# Designing a minibinder for beta-carbonic anhydrase 1

The binder covers a surface of beta-carbonic anhydrase 1 made of helices and loops, where acidic and basic side chains lie among prolines and phenylalanines. The binder itself has 67 residues and four helices. All structures and binding outcomes here are computed, and none has been measured.

Target sequence: MTVTDDYLANNAEYASTFKGPLPLPPSKHVAVLACMDARLDVYRALGIKEGESHVIRNAGGVVTDDAIRSLAISQRLLGTREIILIHHTDCGMLTFTDDDFKRAIQDEIGIKPPWAAESFPDPVEDVKQSLRRIENSPFVTKHVSLRGFVFDVATGKLNEVTL

Starting binder: PSDIKDFTEEEIKELAKFFKENFGYNYKRAIEETGSDSDEEVIDYIGEQHFGYYELEYILKRLKEEQ

The two are predicted to dock like this:
């Protein structure tokens, strides 16, 4: 018995009352880029219902090349006009440097990763850099709102970060 | 642009100033990864590994529009 088996049993119940199909484009025209941390339940924290928003998760909630690709698709093909960035307190990305992380992998398997891990020493500053990254991207230009936040894992509150 | 050589020395200097002011962690990381604080080497790293050379060109265009 695996956790996957448990999730499939849960899915059978979910499917029995599923209200689909929903339209392909998100109905609120919003994309959220958030850290993948399990303590951040983006849907509940923001009251997002099925079909309303794109929710993109990665390690740190960082605006990487792949995040840019996802946001560009969201805007150009699926109508997104608002972007929300979410980092959080007590983030695992604060606990290492890229060099130390990559060195440890190289020591273990003999290959140094050619990609950035995107660690950061301060979530507020990285939200600012992420906002600037989007503001200075030629690929993500169709939003009328771009806002960044730090989620407090102790209280559940979002605190807005402005440039 | 697909290479650091597609940028002039003056453009590289302007990009370095911009990144120091707006992306300080990326700039410091680039210095650490390259072992150099040369503007050309740092901006080349950023263009190759993080932002892409097209984004660098876009930044320069926006900076010129602000002058």
């Amino acid at each position: 018995m695996t956790v996957t088996d448990d999730y499939l049993a849960n899915n059978a119940e979910y499917a029995s009352t599923f209200k689909g199909p929903l339209p392909l484009p998100p109905s609120k025209h919003v994309a959220v880029l958030a850290c993948m941390d399990a303590r951040l339940d983006v849907y509940r924290a923001l009251g997002i219902k099925e079909g309303e928003s794109h929710v993109i998760r990665n390690a740190g909630g960082v605006v990487t090349d792949d995040a840019i690709r996802s946001l560009a698709i969201s805007q150009r093909l699926l109508g997104t006009r608002e972007i929300i960035l979410i980092h959080h307190t007590d983030c695992g990305m604060l606990t290492f440097t890229d060099d130390d992380f990559k060195r440890a992998i190289q020591d273990e398997i003999g290959i140094k990763p050619p990609w950035a891990a995107e660690s950061f020493p301060d979530p507020v500053e990285d939200v600012k850099q992420s906002l600037r990254r989007i503001e200075n991207s030629p690929f993500v230009t169709k939003h009328v709102s771009l806002r960044g936040f730090v989620f407090d894992v102790a209280t559940g509150k979002l605190n807005e970060v402005t440039l | 642009p697909s290479d650091i050589k597609d940028f002039t020395e003056e453009e590289i200097k302007e990009l370095a100033k911009f990144f120091k002011e707006n992306f300080g962690y990326n700039y410091k990381r680039a210095i650490e990864e390259t072992g150099s604080d040369s503007d050309e080497e740092v901006i080349d790293y950023i263009g190759e590994q993080h932002f892409g050379y097209y984004e660098l060109e876009y930044i320069l265009k926006r900076l010129k529009e602000e002058q």

Each variant is built on the current lead, the best design so far, and its mutations are kept only if it takes that place.

## The central contacts and their flanks

Does the variant with threonine in place of Tyr25, tyrosine in place of His50 and methionine in place of Phe51 bind better than the starting design? Yes, it is predicted to bind far better and becomes the current lead.

On helix 2, Thr25 keeps a backbone hydrogen bond to target Gln129 but packs against Phe120 instead of Pro121, Glu125 and Gln129. On helix 3, Tyr50 trades a hydrogen bond to target Glu118 for packing against Ala116 and Glu118, while Met51 still rests on target Arg133. The broader ring at position 50 may fit that loop better, but no mutation can be credited alone.

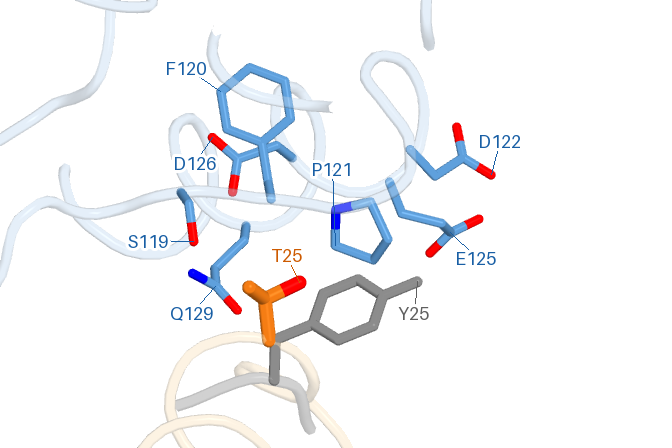
Threonine (orange) in place of Tyr25 (gray), with target residues including Phe120, Pro121 and Gln129 in blue. Throughout, dashed lines are the polar contacts of just the one model drawn; a bond that most other predictions lack is treated as absent in the text.

Would one anticipate weaker binding with alanine in place of Arg29, methionine in place of Glu32 and asparagine in place of Tyr58? Yes, far weaker binding is predicted. No reliable pose emerges. Likely costs are the salt bridge from Arg29 on helix 2 to target Asp98, and the packing of Tyr58 on helix 4 against target Asn136, Ser137 and Pro138.

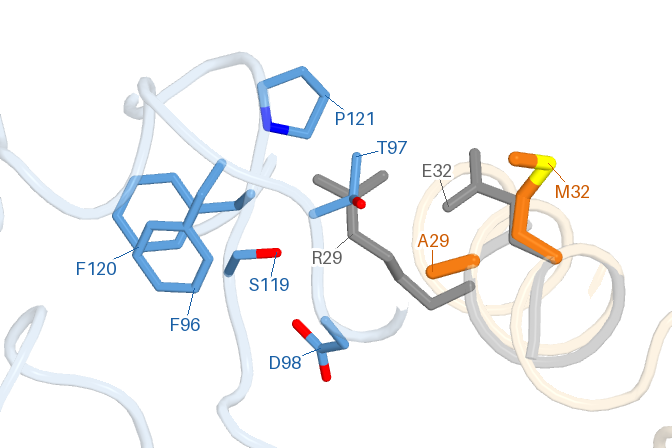
Alanine and methionine in place of Arg29 and Glu32, overlaid on the earlier pose near target Thr97 and Asp98.

Do tyrosine in place of Phe23 and serine in place of Thr25 leave binding better or worse? Much worse, by prediction. The variant cannot be placed with confidence. In the lead, loop residue Phe23 nestles against target Gln129, Arg132 and Arg133, where an added hydroxyl may not fit. Serine also lacks a methyl that may help cover target Phe120.

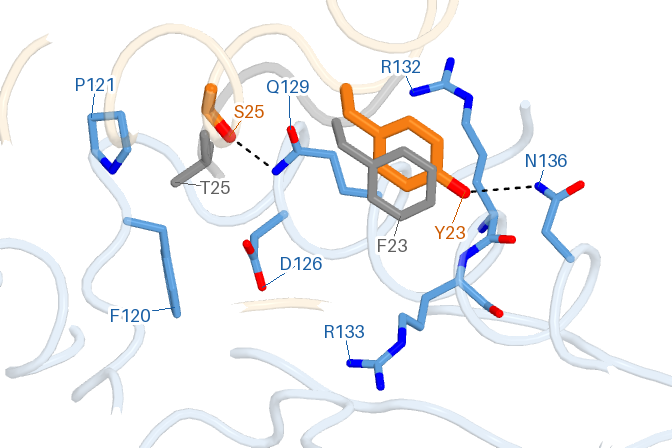
Tyrosine and serine in place of Phe23 and Thr25, with target Phe120, Gln129 and Arg132.

Is the variant with aspartate in place of Asn22 and tyrosine in place of Glu33 a better binder? No, it is modelled as far poorer. Position 22, on helix 1, keeps its contacts with target Arg132. On helix 2, Tyr33 only grazes target Lys112, which formed a salt bridge with the glutamate. That loss may matter, as may the packing lost by the binder's Thr25 and Arg29.

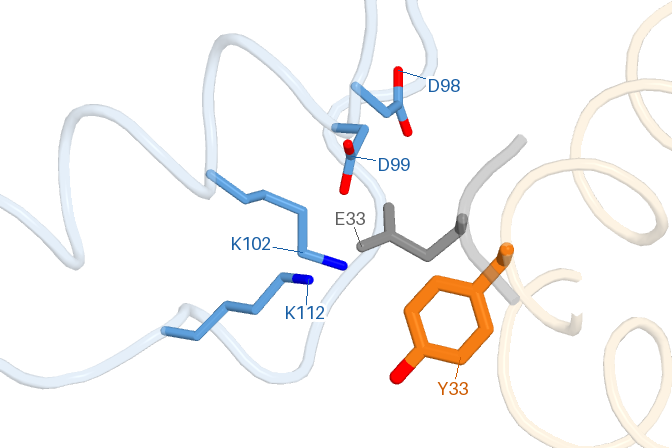
Tyrosine in place of Glu33, with target Asp99, Lys102 and Lys112.

Should binding weaken with tyrosine in place of Arg29, lysine in place of Glu33 and tyrosine in place of Arg62? Yes, a large drop is expected. The pose is uncertain, but the mutations remove the partners of target Asp98 and Lys112, plus the helix 4 arginine that hydrogen-bonds to target Asn136 and the Glu135 backbone.

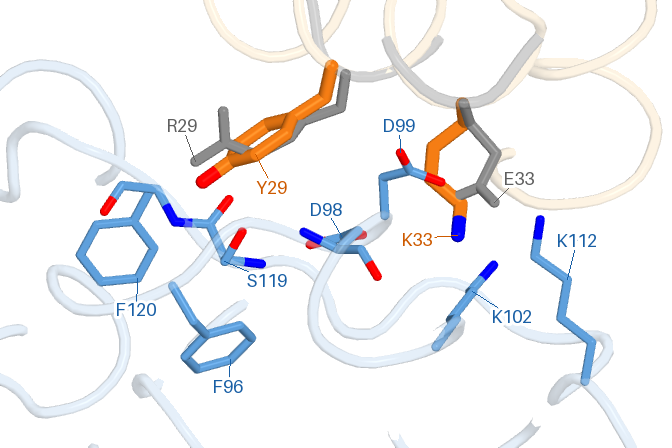
Tyrosine and lysine in place of Arg29 and Glu33, overlaid on the earlier pose near target Asp98 and Lys112.

Is binding better or worse with tyrosine in place of Phe23, glutamate in place of Gln49 and tyrosine in place of Met51? It is computed to be far worse. In the lead, Gln49 on helix 3 hydrogen-bonds to the target backbone from Pro114 to Ala116. Glutamate's side chain cannot donate such bonds, and the tyrosines may crowd target Arg133, though there is no dependable pose to check.

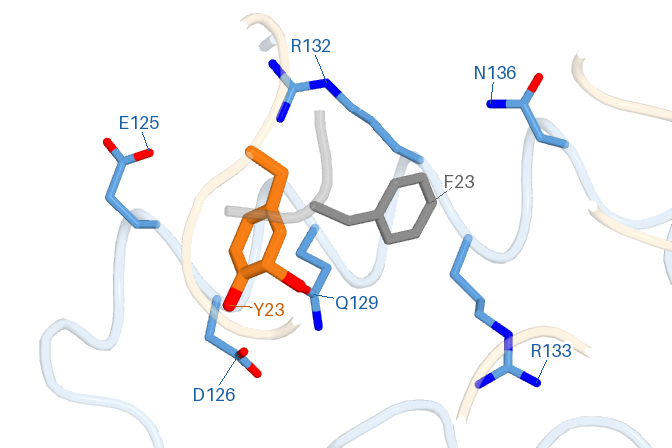
Tyrosine in place of Phe23, with target Gln129, Arg132 and Arg133.

## The patch around target Asp98

Do isoleucine in place of Arg29, arginine in place of Glu32 and isoleucine in place of Glu33 make a better binder? No, a much poorer one is predicted. The binding geometry is unresolved. Glu32 only brushed the target, so the likelier cost is replacing two salt-bridging residues with uncharged ones.

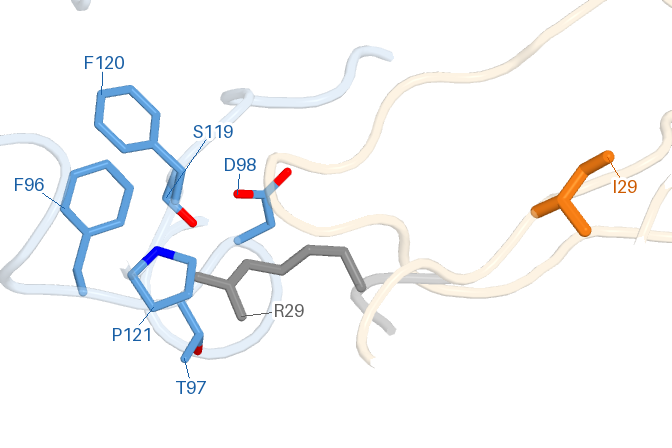
Isoleucine in place of Arg29, overlaid on the earlier pose near target Asp98 and Ser119.

Would one expect weaker binding with glutamine in place of Arg29, lysine in place of Glu32 and aspartate in place of Met51? Yes, much weaker binding is expected. Gln29 touches target Asp98 without a salt bridge, Lys32 finds no lasting partner, and binder positions 24 and 25 lose their backbone bonds to target Gln129. Asp51 gains a salt bridge to target Arg133, apparently too little to compensate.

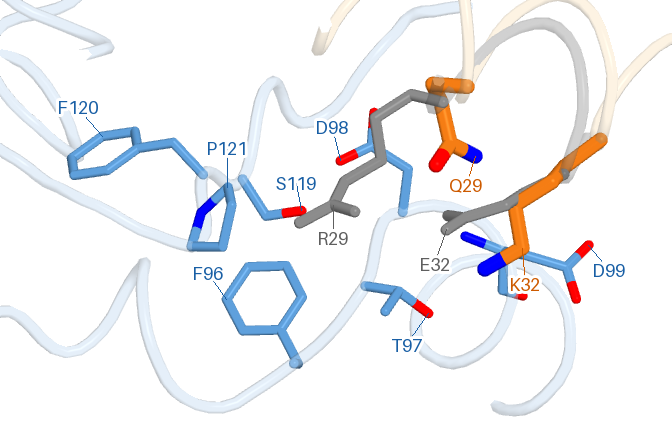
Glutamine and lysine in place of Arg29 and Glu32, with target Thr97, Asp98 and Asp99.

Do threonine in place of Arg29, leucine in place of Tyr58 and glutamine in place of Arg62 help or hurt? They are predicted to hurt greatly. No trustworthy pose results. The shorter side chains may fall short of target Asp98 and the stretch from Glu135 to Pro138.

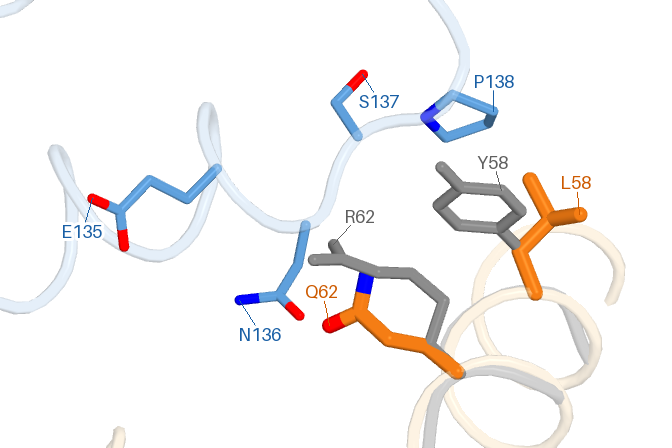
Leucine and glutamine in place of Tyr58 and Arg62, overlaid on the earlier pose near target Asn136 and Pro138.

## The loops at target Pro114 and Pro138

Is the variant with proline in place of Gly24 and lysine in place of Gln49 a better binder? Yes, it is predicted to be, and both mutations join the current lead. Pro24 gives up a backbone bond to target Gln129. Lys49 packs against target Pro114 and bonds to its backbone, but loses the contacts with Trp115 and Ala116. The contacts do not explain the gain, although proline may stiffen the start of helix 2.

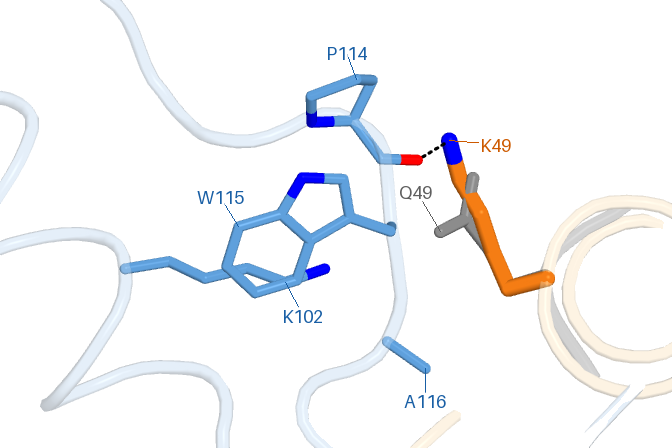
Lysine in place of Gln49, with target Pro114, Trp115 and Ala116.

Would one anticipate weaker binding with leucine in place of Met51 and isoleucine in place of Glu55? Yes, weaker binding is predicted. Leu51 still lies against target Arg133. On helix 4, Ile55 keeps touching target Pro138 but loses the Arg133 salt bridge and Phe139 packing. The bridge from binder Arg29 to target Asp98 also goes. These losses seem to outweigh removing a negative charge near target Asp65.

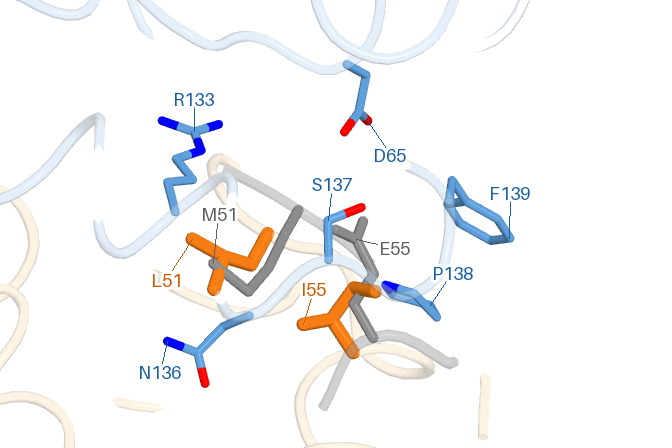
Leucine and isoleucine in place of Met51 and Glu55, with target Asp65, Arg133 and Pro138.

Do asparagine in place of Tyr50 and histidine in place of Arg62 leave binding better or worse? Far worse, as modelled. Asn50 hydrogen-bonds to target Glu118 but loses the ring's packing there and on Ala116. His62, probably too short, loses the bonds to target Glu135 and Asn136.

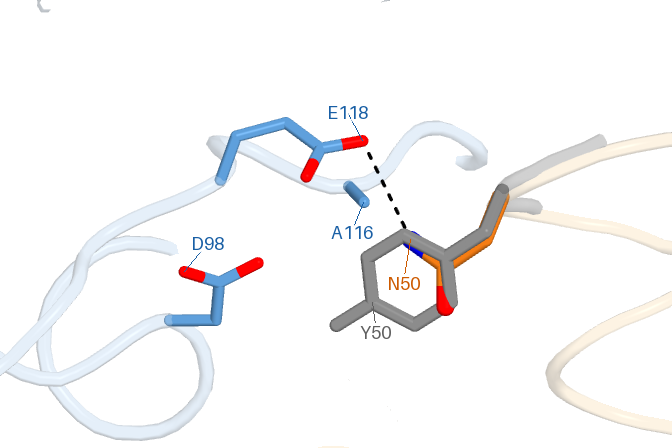
Asparagine in place of Tyr50, with target Asp98, Ala116 and Glu118.

Does binding improve with glycine in place of Glu33, arginine in place of Lys49 and lysine in place of Glu55? No, it is predicted to fall sharply. Gly33 loses all steady contact, including the current lead's salt bridge to target Lys102. Arg49 holds target Pro114 but brings positive charge near that same lysine. Lys55 pairs with target Asp65 while leaving Arg133, Pro138 and Phe139, seemingly a poor exchange.

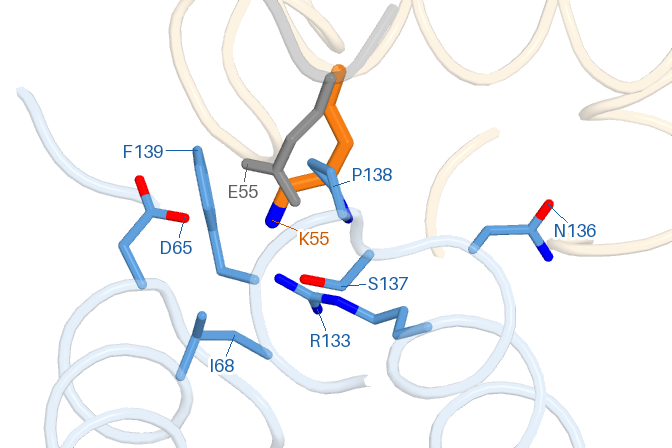
Lysine in place of Glu55, with target Asp65, Arg133 and Phe139.

Should binding suffer with valine in place of Tyr50, tyrosine in place of Met51 and lysine in place of Arg62? Yes, a large loss is expected. Tyr51 and Lys62 preserve their predecessors' contacts. Val50 no longer covers target Ala116 and Glu118, and binder Ile59 leaves target Asn136, so reduced packing is a plausible cause.

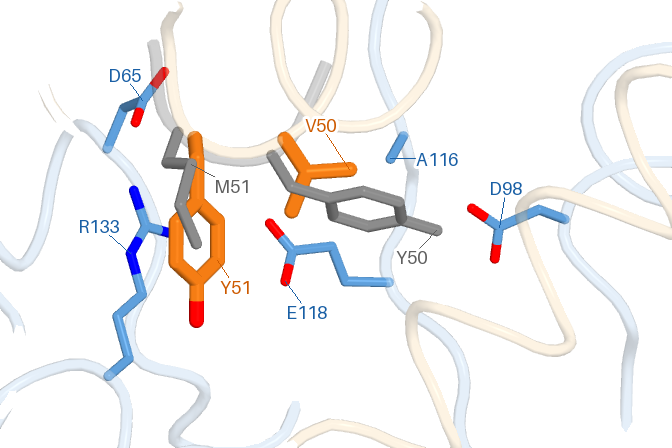
Valine and tyrosine in place of Tyr50 and Met51, with target Ala116, Glu118 and Arg133.

## The rim and the surroundings of target Arg133

Is binding better or worse with methionine in place of Tyr54, asparagine in place of Lys61 and alanine in place of Glu66? Better, by prediction, and this variant becomes the current lead. None of these helix 4 positions touches the target consistently before or after, so the contacts offer no explanation.

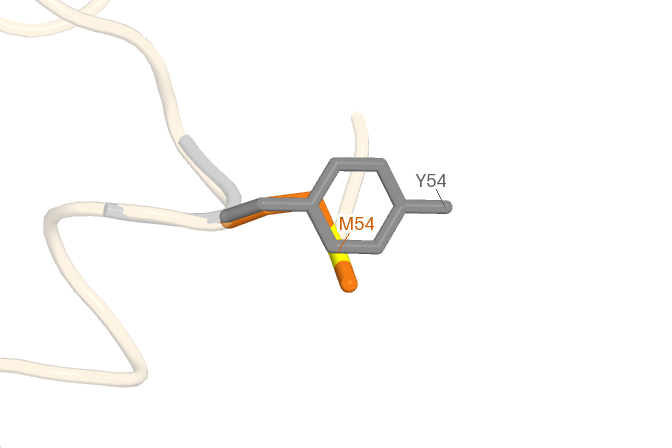
Methionine in place of Tyr54, with no target residue near enough to draw.

Do aspartate in place of Glu11, tyrosine in place of Met51 and aspartate in place of Glu55 make a better binder? No, it is computed to be far poorer. Position 11, on helix 1, has no lasting target contact, and Tyr51 still meets target Arg133. Asp55 keeps its charge yet loses target Arg133 and Phe139, suggesting that reach matters. Binder Arg29 also loses its salt bridge.

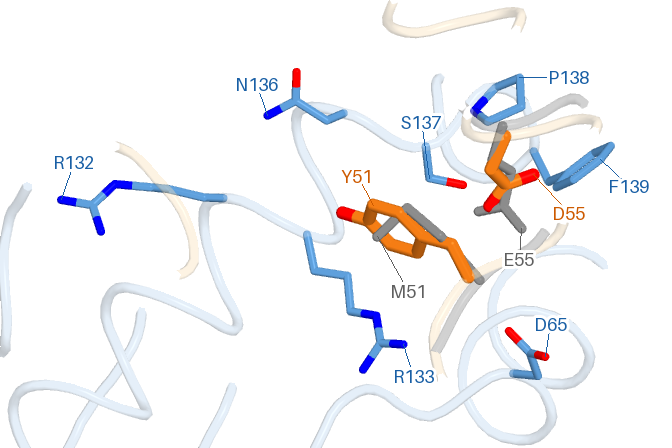
Tyrosine and aspartate in place of Met51 and Glu55, with target Arg133, Pro138 and Phe139.

Would one anticipate weaker binding with tyrosine in place of each of Phe23, Glu33 and Glu55? Yes, far weaker binding is predicted. No convincing pose is found. Removing the glutamates presumably costs the salt bridges to target Lys102, Lys112 and Arg133, and the hydroxyl at position 23 may again fit poorly.

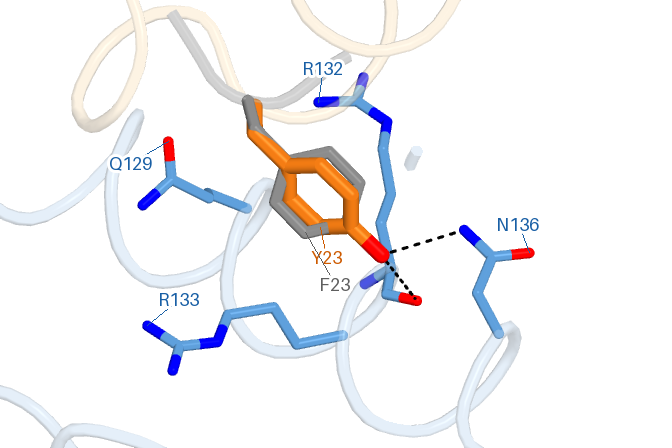
Tyrosine in place of Phe23, with target Gln129, Arg132, Arg133 and Asn136.

## The whole interface

The best design overall, predicted to bind far better than the start, carries Pro24, Thr25, Lys49, Tyr50, Met51, Met54, Asn61 and Ala66.

Final binder: PSDIKDFTEEEIKELAKFFKENFPTNYKRAIEETGSDSDEEVIDYIGEKYMGYMELEYILNRLKEAQ

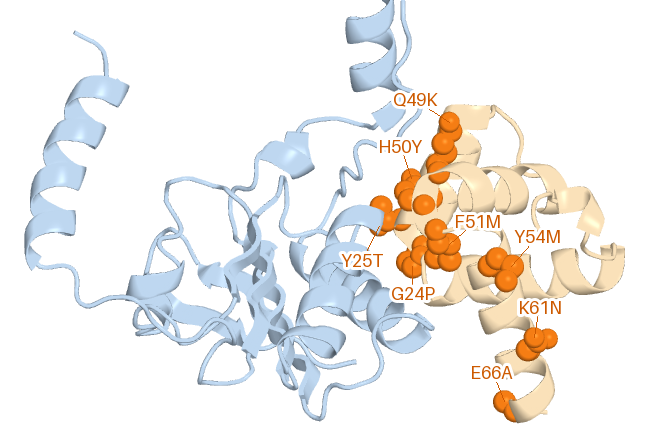
The final complex, with the target pale blue, the binder pale orange and side chains changed from the start as orange spheres.

Because mutations always came in groups, preferences at single positions are inferences. At the binder's center, the predictions favor Phe23 and Met51 as nonpolar cover for target Arg133, with Thr25 and Asn26 hydrogen-bonding to target Gln129. They favor aromatic rings at binder position 50, over target Ala116 and Glu118, and at position 58, over target Asn136 to Pro138.

Around these, they favor long, charged binder side chains: Arg29 for target Asp98, Glu33 for target Lys102 and Lys112, Glu55 for target Arg133, and Arg62 for target Asn136 and the Glu135 backbone. They argue against shortening these side chains or removing or reversing their charges, against smaller residues at 50 and 58, and against tyrosine at 23 or 51.